# Mutating a minibinder against a prolyl 4-hydroxylase domain protein

Target sequence: MTTFTIPQDFLSGPGPQVQKSDVDFRYTELPEYEGRYATVLDNVFTKDECDTLVRAAEAQSNGTWEQAMINIGGGAQALMTDTRDCGRIIWDDTEVVERIWSRVKGLVPEIESLKGMARVTGNGPAMRGETWKMTRLNERMRFLKYGAGQYFKPHNDGCYVTPDGKEISFYTLHLYLNESTPTNKLQGGATTFHSYNMQRSLDVDPKVGRVLIFQHRDLLHSGADVTGGTKLTLRTDLMYGKVKK

Starting binder sequence: MKTREEYLEEAKELKKELEESKRDDEEIFNLAYNKMIRLSEESGINYGIPAEEDFPKTKAAMLFYLQLFIDFLEE

Modelled complex:
């Protein structure tokens, strides 16, 4: 049993100065994705804050990173190293995710409220005139650890619906917990968006404290092979609730 | 192979069955989850239905996911 506890003041301050870089797919190798949402937020968390998150996650599992499973279609899961090969820790914590969310929520006002946004919600909600407002992060944090030769094959992300049926996710949040440096030796491990024919791509490189937010729907992406060192990430979702009228 | 319209009809029938059911959440999940998986697999539309251990086993969530599947079929 590991004895580390998150400090009471963890993430209570404003954090470093963030640099936001919206992805405009028109001016990338993926112009067919024009209008689909992705943004990169640099310097959201410090290295020390990222290290604290990793240490706390490891305390939840007594230092054990289990072999990750993924859905293989139709809701089935299996251990499949030919699809995703990485270690995983799942940590559910409402308070920690709220602190993470407090650093991010003011930086993405453009996705706070969704009405008529079929590219994100699908046609159903848009055609019904529904408004979906951002509420919180999914409290389930998925920490992923990739060593040399590990990867995540191309896929689209799925949505999460809450047990009460009142909230759904529409966007993925990735936090990169470490980066390539001369001394860290992380090599490879981009989050890569792909064209449908797999001939063109756009990489988002790991960088400590970087947050990548992108829509679930219709953005084919992978975790590129780690060719040296270790890649550590945290994944969760931006949750939305329907506004009553 | 069934048509998109046939899958839509099946999904709407299942939705009505769930809406009218007086069974508890666990019993509804046991009756309907595999039907929802089969609809997705047979139609080729894999719209994010979670694996069994990650699925929120409630009537409300099942109806929501089923509506997402119906919406996708109508796109």
């Amino acid at each position: 049993m590991t004895t580390f506890t998150i400090p009471q003041d963890f993430l209570s301050g404003p954090g470093p100065q963030v640099q936001k870089s919206d992805v405009d797919f028109r001016y990338t190798e993926l112009p067919e994705y024009e209008g689909r949402y992705a943004t990169v937020l640099d310097n959201v968390f410090t290295k020390d804050e990222c290290d604290t998150l990793v240490r706390a996650a490891e305390a939840q599992s007594n230092g054990t990173w289990e072999q990750a499973m993924i859905n293989i279609g139709g809701g089935a899961q299996a251990l499949m190293t030919d699809t995703r090969d990485c270690g995983r820790i799942i940590w559910d914590d409402t308070e920690v995710v709220e602190r993470i969310w407090s650093r991010v929520k003011g930086l993405v006002p453009e996705i706070e409220s969704l009405k008529g946004m079929a590219r994100v919600t699908g046609n159903g909600p848009a055609m019904r005139g529904e408004t979906w407002k951002m509420t919180r992060l999914n409290e389930r944090m998925r920490f992923l650890k990739y060593g040399a030769g590990q990867y995540f094959k191309p896929h689209n992300d799925g949505c999460y619906v809450t047990p009460d049926g009142k909230e759904i996710s529409f966007y993925t949040l990735h936090l990169y917990l470490n980066e390539s440096t001369p001394t860290n030796k992380l090599q490879g491990g981009a989050t890569t968006f792909h064209s449908y024919n797999m001939q063109r791509s756009l990489d988002v490189d790991p960088k400590v404290g970087r947050v990548l937010i992108f829509q679930h729907r219709d953005l084919l992406h992978s975790g590129a092979d780690v060719t040296g060192g270790t890649k550590l990430t945290l994944r969760t979702d931006l949750m939305y609730g329907k506004v009553k009228k | 192979m069934k048509t998109r319209e046939e899958y839509l009809e099946e999904a709407k029938e299942l939705k009505k069955e769930l809406e009218e059911s007086k069974r508890d959440d666990e019993e509804i999940f046991n009756l309907a989850y595999n039907k929802m998986i089969r609809l997705s697999e047979e139609s080729g539309i894999n719209y994010g239905i979670p694996a069994e251990e990650d699925f929120p086993k409630t009537k409300a969530a099942m109806l929501f996911y089923l509506q997402l599947f119906i919406d996708f079929l109508e796109e």

The target is a prolyl 4-hydroxylase alpha subunit domain-containing protein from leotiomyceta, possibly a single domain of it. The site includes its Asn156–Gly165 loop, nearby Ile168, a glycine-rich loop around Gly75 and a helical patch at Asn123–Arg128. Target Arg88, Arg140, Arg142 and Arg217 add positive charge.

All structures and outcomes here come from computation, not from an assay. Each variant of the 75-residue binder is built on, and compared with, the best design so far: the incumbent.

## E41Y and D71N

Is binding preserved in the E41Y/D71N variant?

Prediction: No, it is greatly reduced. Binder Glu41 only grazes target Gly74, whereas binder Asp71, in helix 3, forms a salt bridge with target Arg128. Neutral asparagine cannot replace that charge, a plausible cause, but the variant has no reliable placement and tyrosine may contribute.

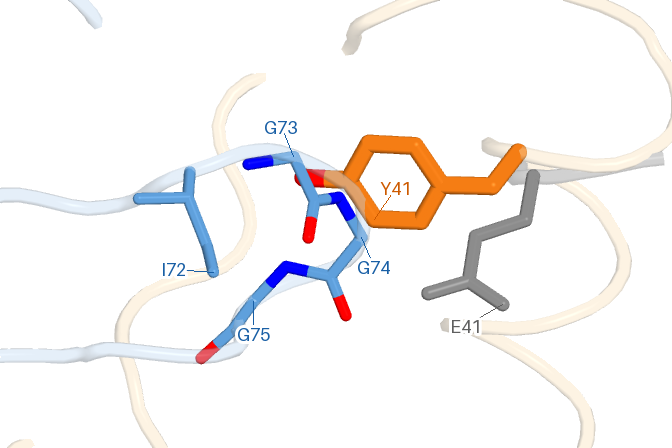
E41Y overlaid on the incumbent's pose near target Ile72–Gly75, with the old side chain gray, the new one orange and target residues blue. Each close-up shows one of several predicted models, with close polar atoms joined by dashes; a bond that most other predictions lack is treated as absent in the text.

## E41L and D54N

Say we engineer E41L and D54N into the binder. Gain, loss, or no real change?

Prediction: A large loss. Binder loop residue Asp54 pairs with target Arg140, but its replacement finds no lasting partner. Binder Leu41 merely brushes target Ala78, and the pose moves. Losing an acid beside arginine may explain the result, though neither mutation is isolated.

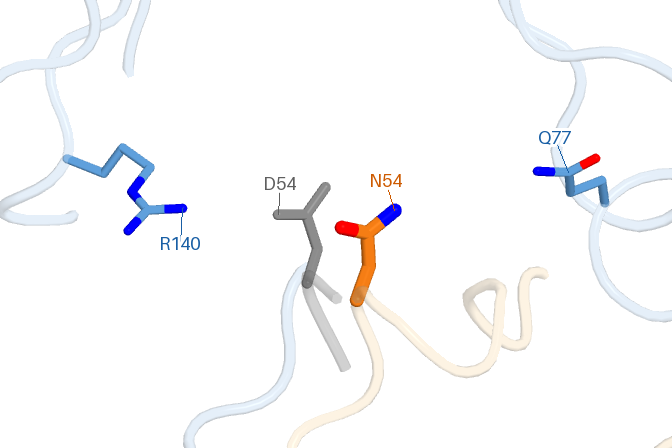
D54N with target Gln77 and Arg140.

## I37V and G48P

Would you keep the I37V/G48P variant or drop it?

Prediction: Keep it; modelled binding improves, making this the incumbent. Shortening binder Ile37 in helix 2 gives up contact with target Gly75. As the binder repositions, its loop residue Pro48 rests against target Gly158, which glycine hardly reaches. Proline may add surface and stiffen the loop, but credit belongs to the pair.

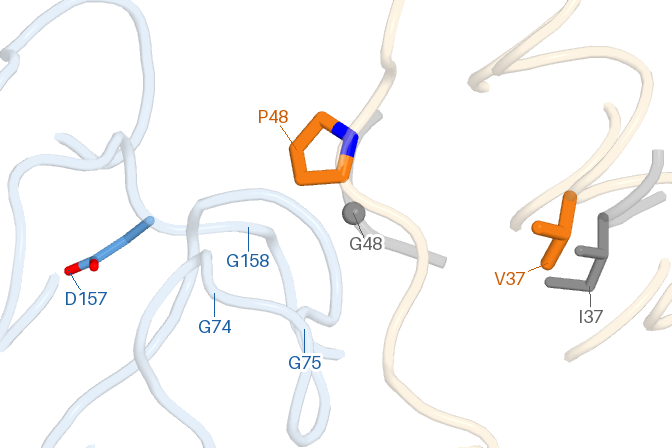
G48P and I37V with target Gly74, Gly75, Asp157 and Gly158.

## P56V and E75W

How does the P56V/E75W variant fare against the incumbent?

Prediction: It fares far worse, with no dependable bound arrangement. In the incumbent, Pro56 lies against target Pro163, while Glu75 hydrogen-bonds to the backbone of target Asn123 and pairs with target Arg217. Tryptophan cannot supply that salt bridge, and valine may loosen the binder's loop.

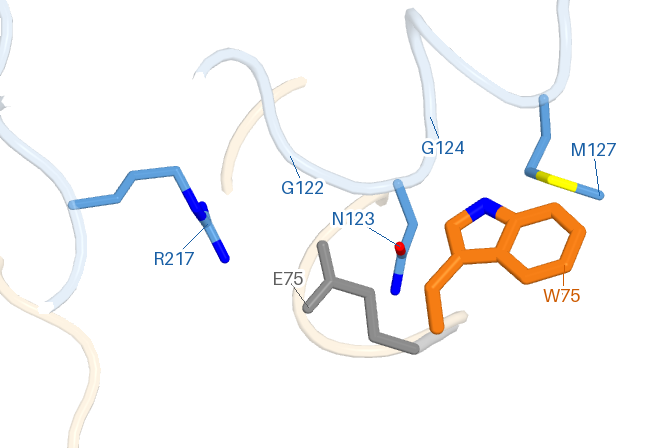
E75W with target Asn123, Gly124 and Arg217.

## D24E, E26K and S40A

Can I order D24E/E26K/S40A without worrying about losing binding?

Prediction: Yes, binding should hold steady; the incumbent stays. Binder positions 24, in a loop, and 26, in helix 2, engage nothing on the target before or after. Binder Ala40 gains only a glancing contact with target Ala78, apparently too little to matter.

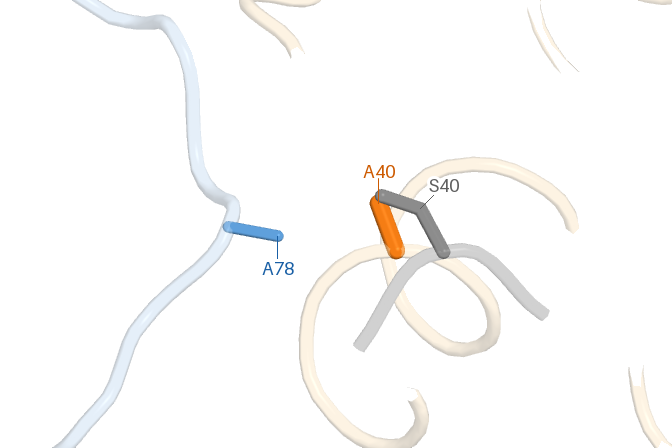
S40A with target Ala78.

## P56W and F64L

Does binding survive in the P56W/F64L variant?

Prediction: No, it falls sharply. Binder Trp56 keeps contact with target Pro163, reaches Thr162 and hydrogen-bonds to Tyr160, while binder Pro48 picks up target Asp157. In helix 3, Leu64 retains target Val161 and Gly165 but loses Trp132 and Ile168. These mixed changes leave the cause unclear; replacing the rigid proline may cost more than the new contacts repay.

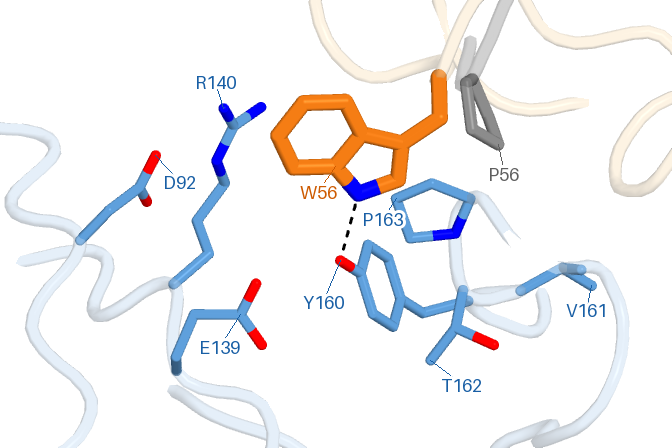
P56W with target Arg140, Tyr160, Thr162 and Pro163.

## Q67I and D71P

Suppose we introduce Q67I and D71P. Does binding rise, fall or hold?

Prediction: It falls steeply, and no convincing complex emerges. Binder Gln67 only skims target Arg128, which binder Asp71 holds by a salt bridge. Proline removes that charge and, lacking a backbone amide hydrogen, may also distort helix 3. Isoleucine's share is unknown.

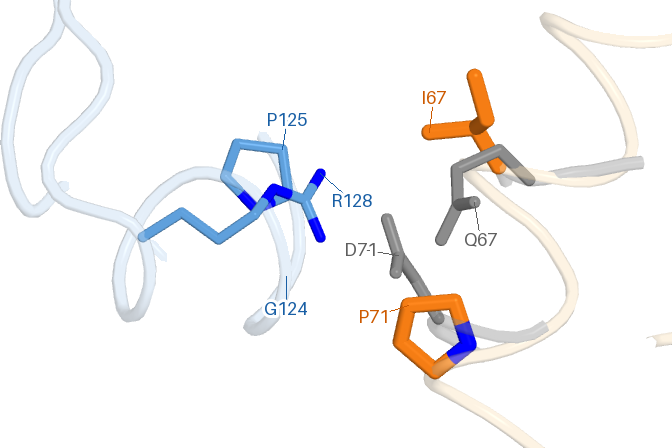
D71P and Q67I overlaid on the incumbent's pose, with target Gly124, Pro125 and Arg128.

## F64K and L68D

Is the F64K/L68D variant one to keep or drop?

Prediction: Drop it; expected binding suffers badly, and its placement is uncertain. Binder Phe64 and Leu68 cover a nonpolar target patch formed by Trp132, Val161 and Ile168. Charged replacements would have to shed water to sit there, probably a heavy penalty.

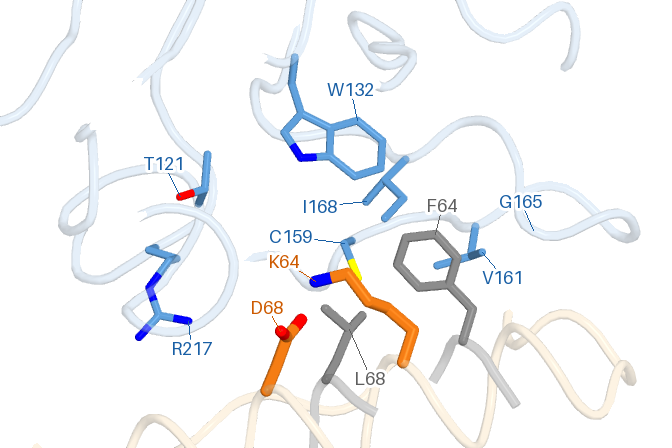
F64K and L68D with target Trp132, Val161 and Ile168.

## N30K and F55V

How does the N30K/F55V variant compare with the incumbent?

Prediction: About equally, so it is not carried forward. Neither binder position 30 in helix 2 nor loop position 55 makes a persistent target contact, before or after, which fits the unchanged result.

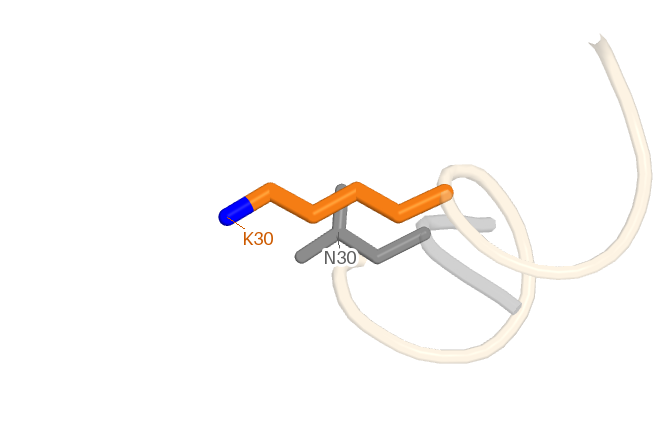
N30K, with no target residue near enough to draw.

## P48H and Y65M

Could I order P48H/Y65M and expect to retain binding?

Prediction: No, binding likely drops a long way. Binder position 48 trades packing against target Gly158 for a hydrogen bond to target Asn156. In helix 3, Met65 still touches target Cys159 and Val161 but loses tyrosine's hydrogen bonds to their backbone. New contacts from binder Asn46 and Tyr47 to target Asp218 and Arg217, respectively, do not compensate. The missing hydroxyl, the missing proline or both may be responsible.

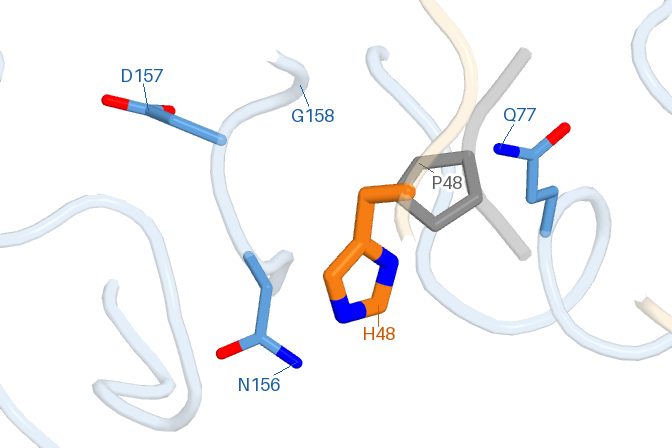
P48H with target Asn156, Asp157 and Gly158.

## E53D and F64A

Is binding preserved in the E53D/F64A variant?

Prediction: Preserved and improved; this becomes the incumbent. Binder Ala64 keeps target Val161 while giving up Trp132, Gly165 and Ile168, and binder Tyr65 stops packing against target Cys159. In the binder's loop, Asp53 newly grazes target Arg140, and Asp54 regains its salt bridge to that arginine. A smaller residue at 64 may let the loop settle differently. Phenylalanine is evidently dispensable here, which casts more suspicion on P56W in the earlier P56W/F64L variant.

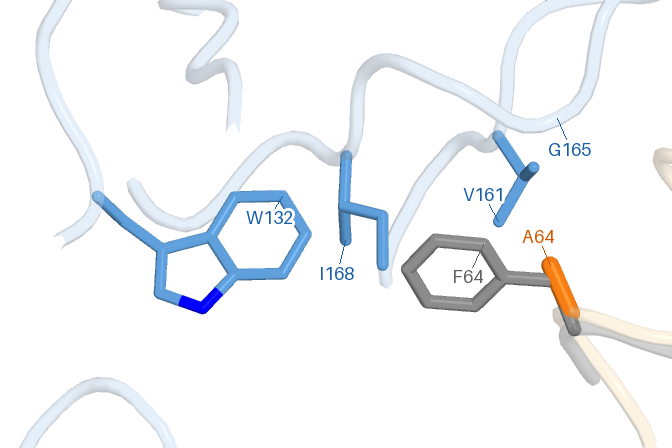
F64A with target Trp132, Val161, Gly165 and Ile168.

## E26K and E41M

Say we make E26K and E41M. Gain, loss, or no real change?

Prediction: No real change, and the incumbent stands. Both positions lie in binder helix 2, and neither the glutamates nor their replacements stay in touch with the target, so the altered charge seems unimportant.

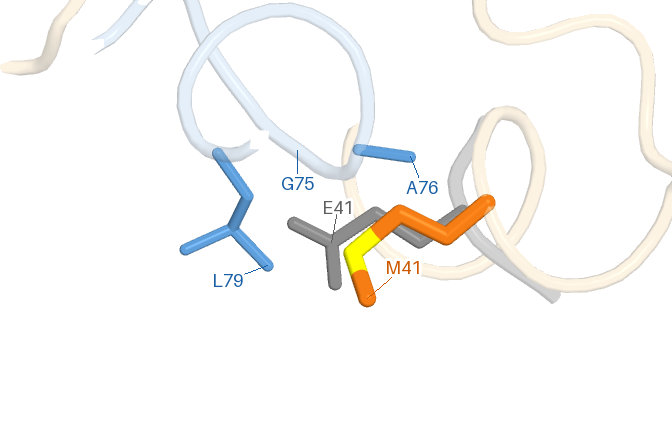
E41M with target Gly75, Ala76 and Leu79.

## K35E, I45V and E52Y

Would you keep or drop the K35E/I45V/E52Y variant?

Prediction: Either way; computed binding hardly shifts, so the incumbent remains. Binder position 35 in helix 2 and loop positions 45 and 52 lack stable target contacts in both designs. The bridge from binder Asp54 to target Arg140 disappears, suggesting that this particular pairing is not essential.

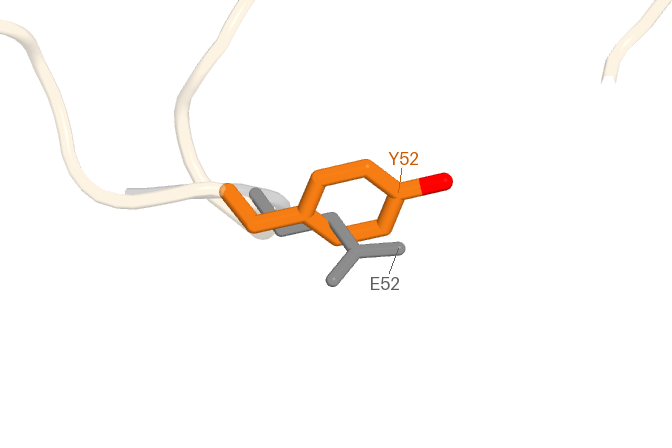
E52Y, with no target residue close enough to show.

## L39I, E41M and F55V

How does the L39I/E41M/F55V variant fare beside the incumbent?

Prediction: It fares better and takes over as incumbent. Unlike the glutamate it replaces, binder Met41 nestles against target Gly75 and Ala76, small residues that may suit a flexible nonpolar chain. Binder positions 39 and 55 remain out of contact, and binder Asp54 loses its bridge to target Arg140. E41M and F55V each appear in earlier neutral variants, so L39I or the combination may adjust how helix 2 sits.

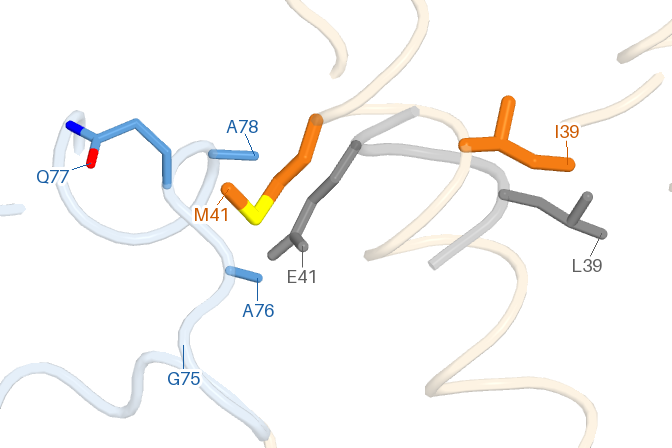
E41M and L39I with target Gly75–Ala78.

## P56L and F72Y

Can I order P56L/F72Y without risking binding?

Prediction: No, binding likely drops. Binder Leu56 keeps target Pro163 but exchanges Tyr160 for Arg140, while binder position 72 in helix 3 only brushes target Arg217 with either ring. The binder moves, and its Tyr65 loses the hydrogen bond to target Cys159. Proline may be holding the loop in register, although F72Y cannot be excluded.

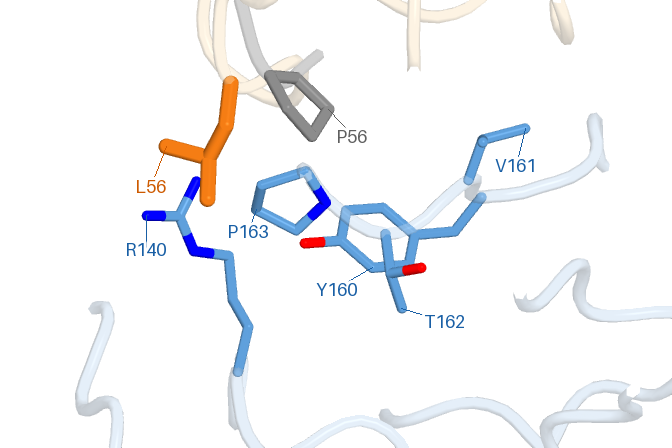
P56L with target Arg140, Tyr160 and Pro163.

## The resulting design

The best design carries I37V, L39I, E41M, G48P, E53D, F55V and F64A. It is predicted to bind far better than the start, with a confidently modelled interface.

Final sequence: MKTREEYLEEAKELKKELEESKRDDEEIFNLAYNKMVRISMESGINYPIPAEDDVPKTKAAMLAYLQLFIDFLEE

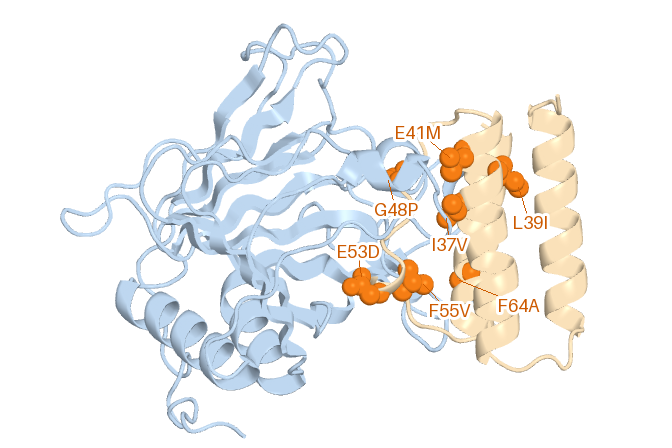
The final complex, with the target pale blue, the binder pale orange and side chains that differ from the start as orange spheres.

## What this target wants

The predictions favor a close fit along the target's Asn156–Gly165 loop. Binder Pro48 meets target Asp157 and Gly158, and binder Pro56 meets target Tyr160 and Pro163. Hydroxyl-bearing side chains suit the loop's backbone: binder Thr58 hydrogen-bonds to target Pro163, and binder Tyr65 to target Cys159 and Val161.

They also favor acids facing the arginines. In the final model, binder Asp53, Asp54, Asp71 and Glu75 pair with target Arg88, Arg142, Arg128 and Arg217, respectively. Nonpolar contacts need not be bulky: binder Ala64 suffices against target Val161, alongside binder Leu68 on target Ile168 and binder Met41 on target Gly75 and Ala76.

The predictions disfavor variants that remove the binder's acids at 54, 71 or 75, replace Pro56, replace Pro48 and Tyr65 together, or put charges at 64 and 68. Because every variant combines mutations, these preferences for individual positions remain inferences.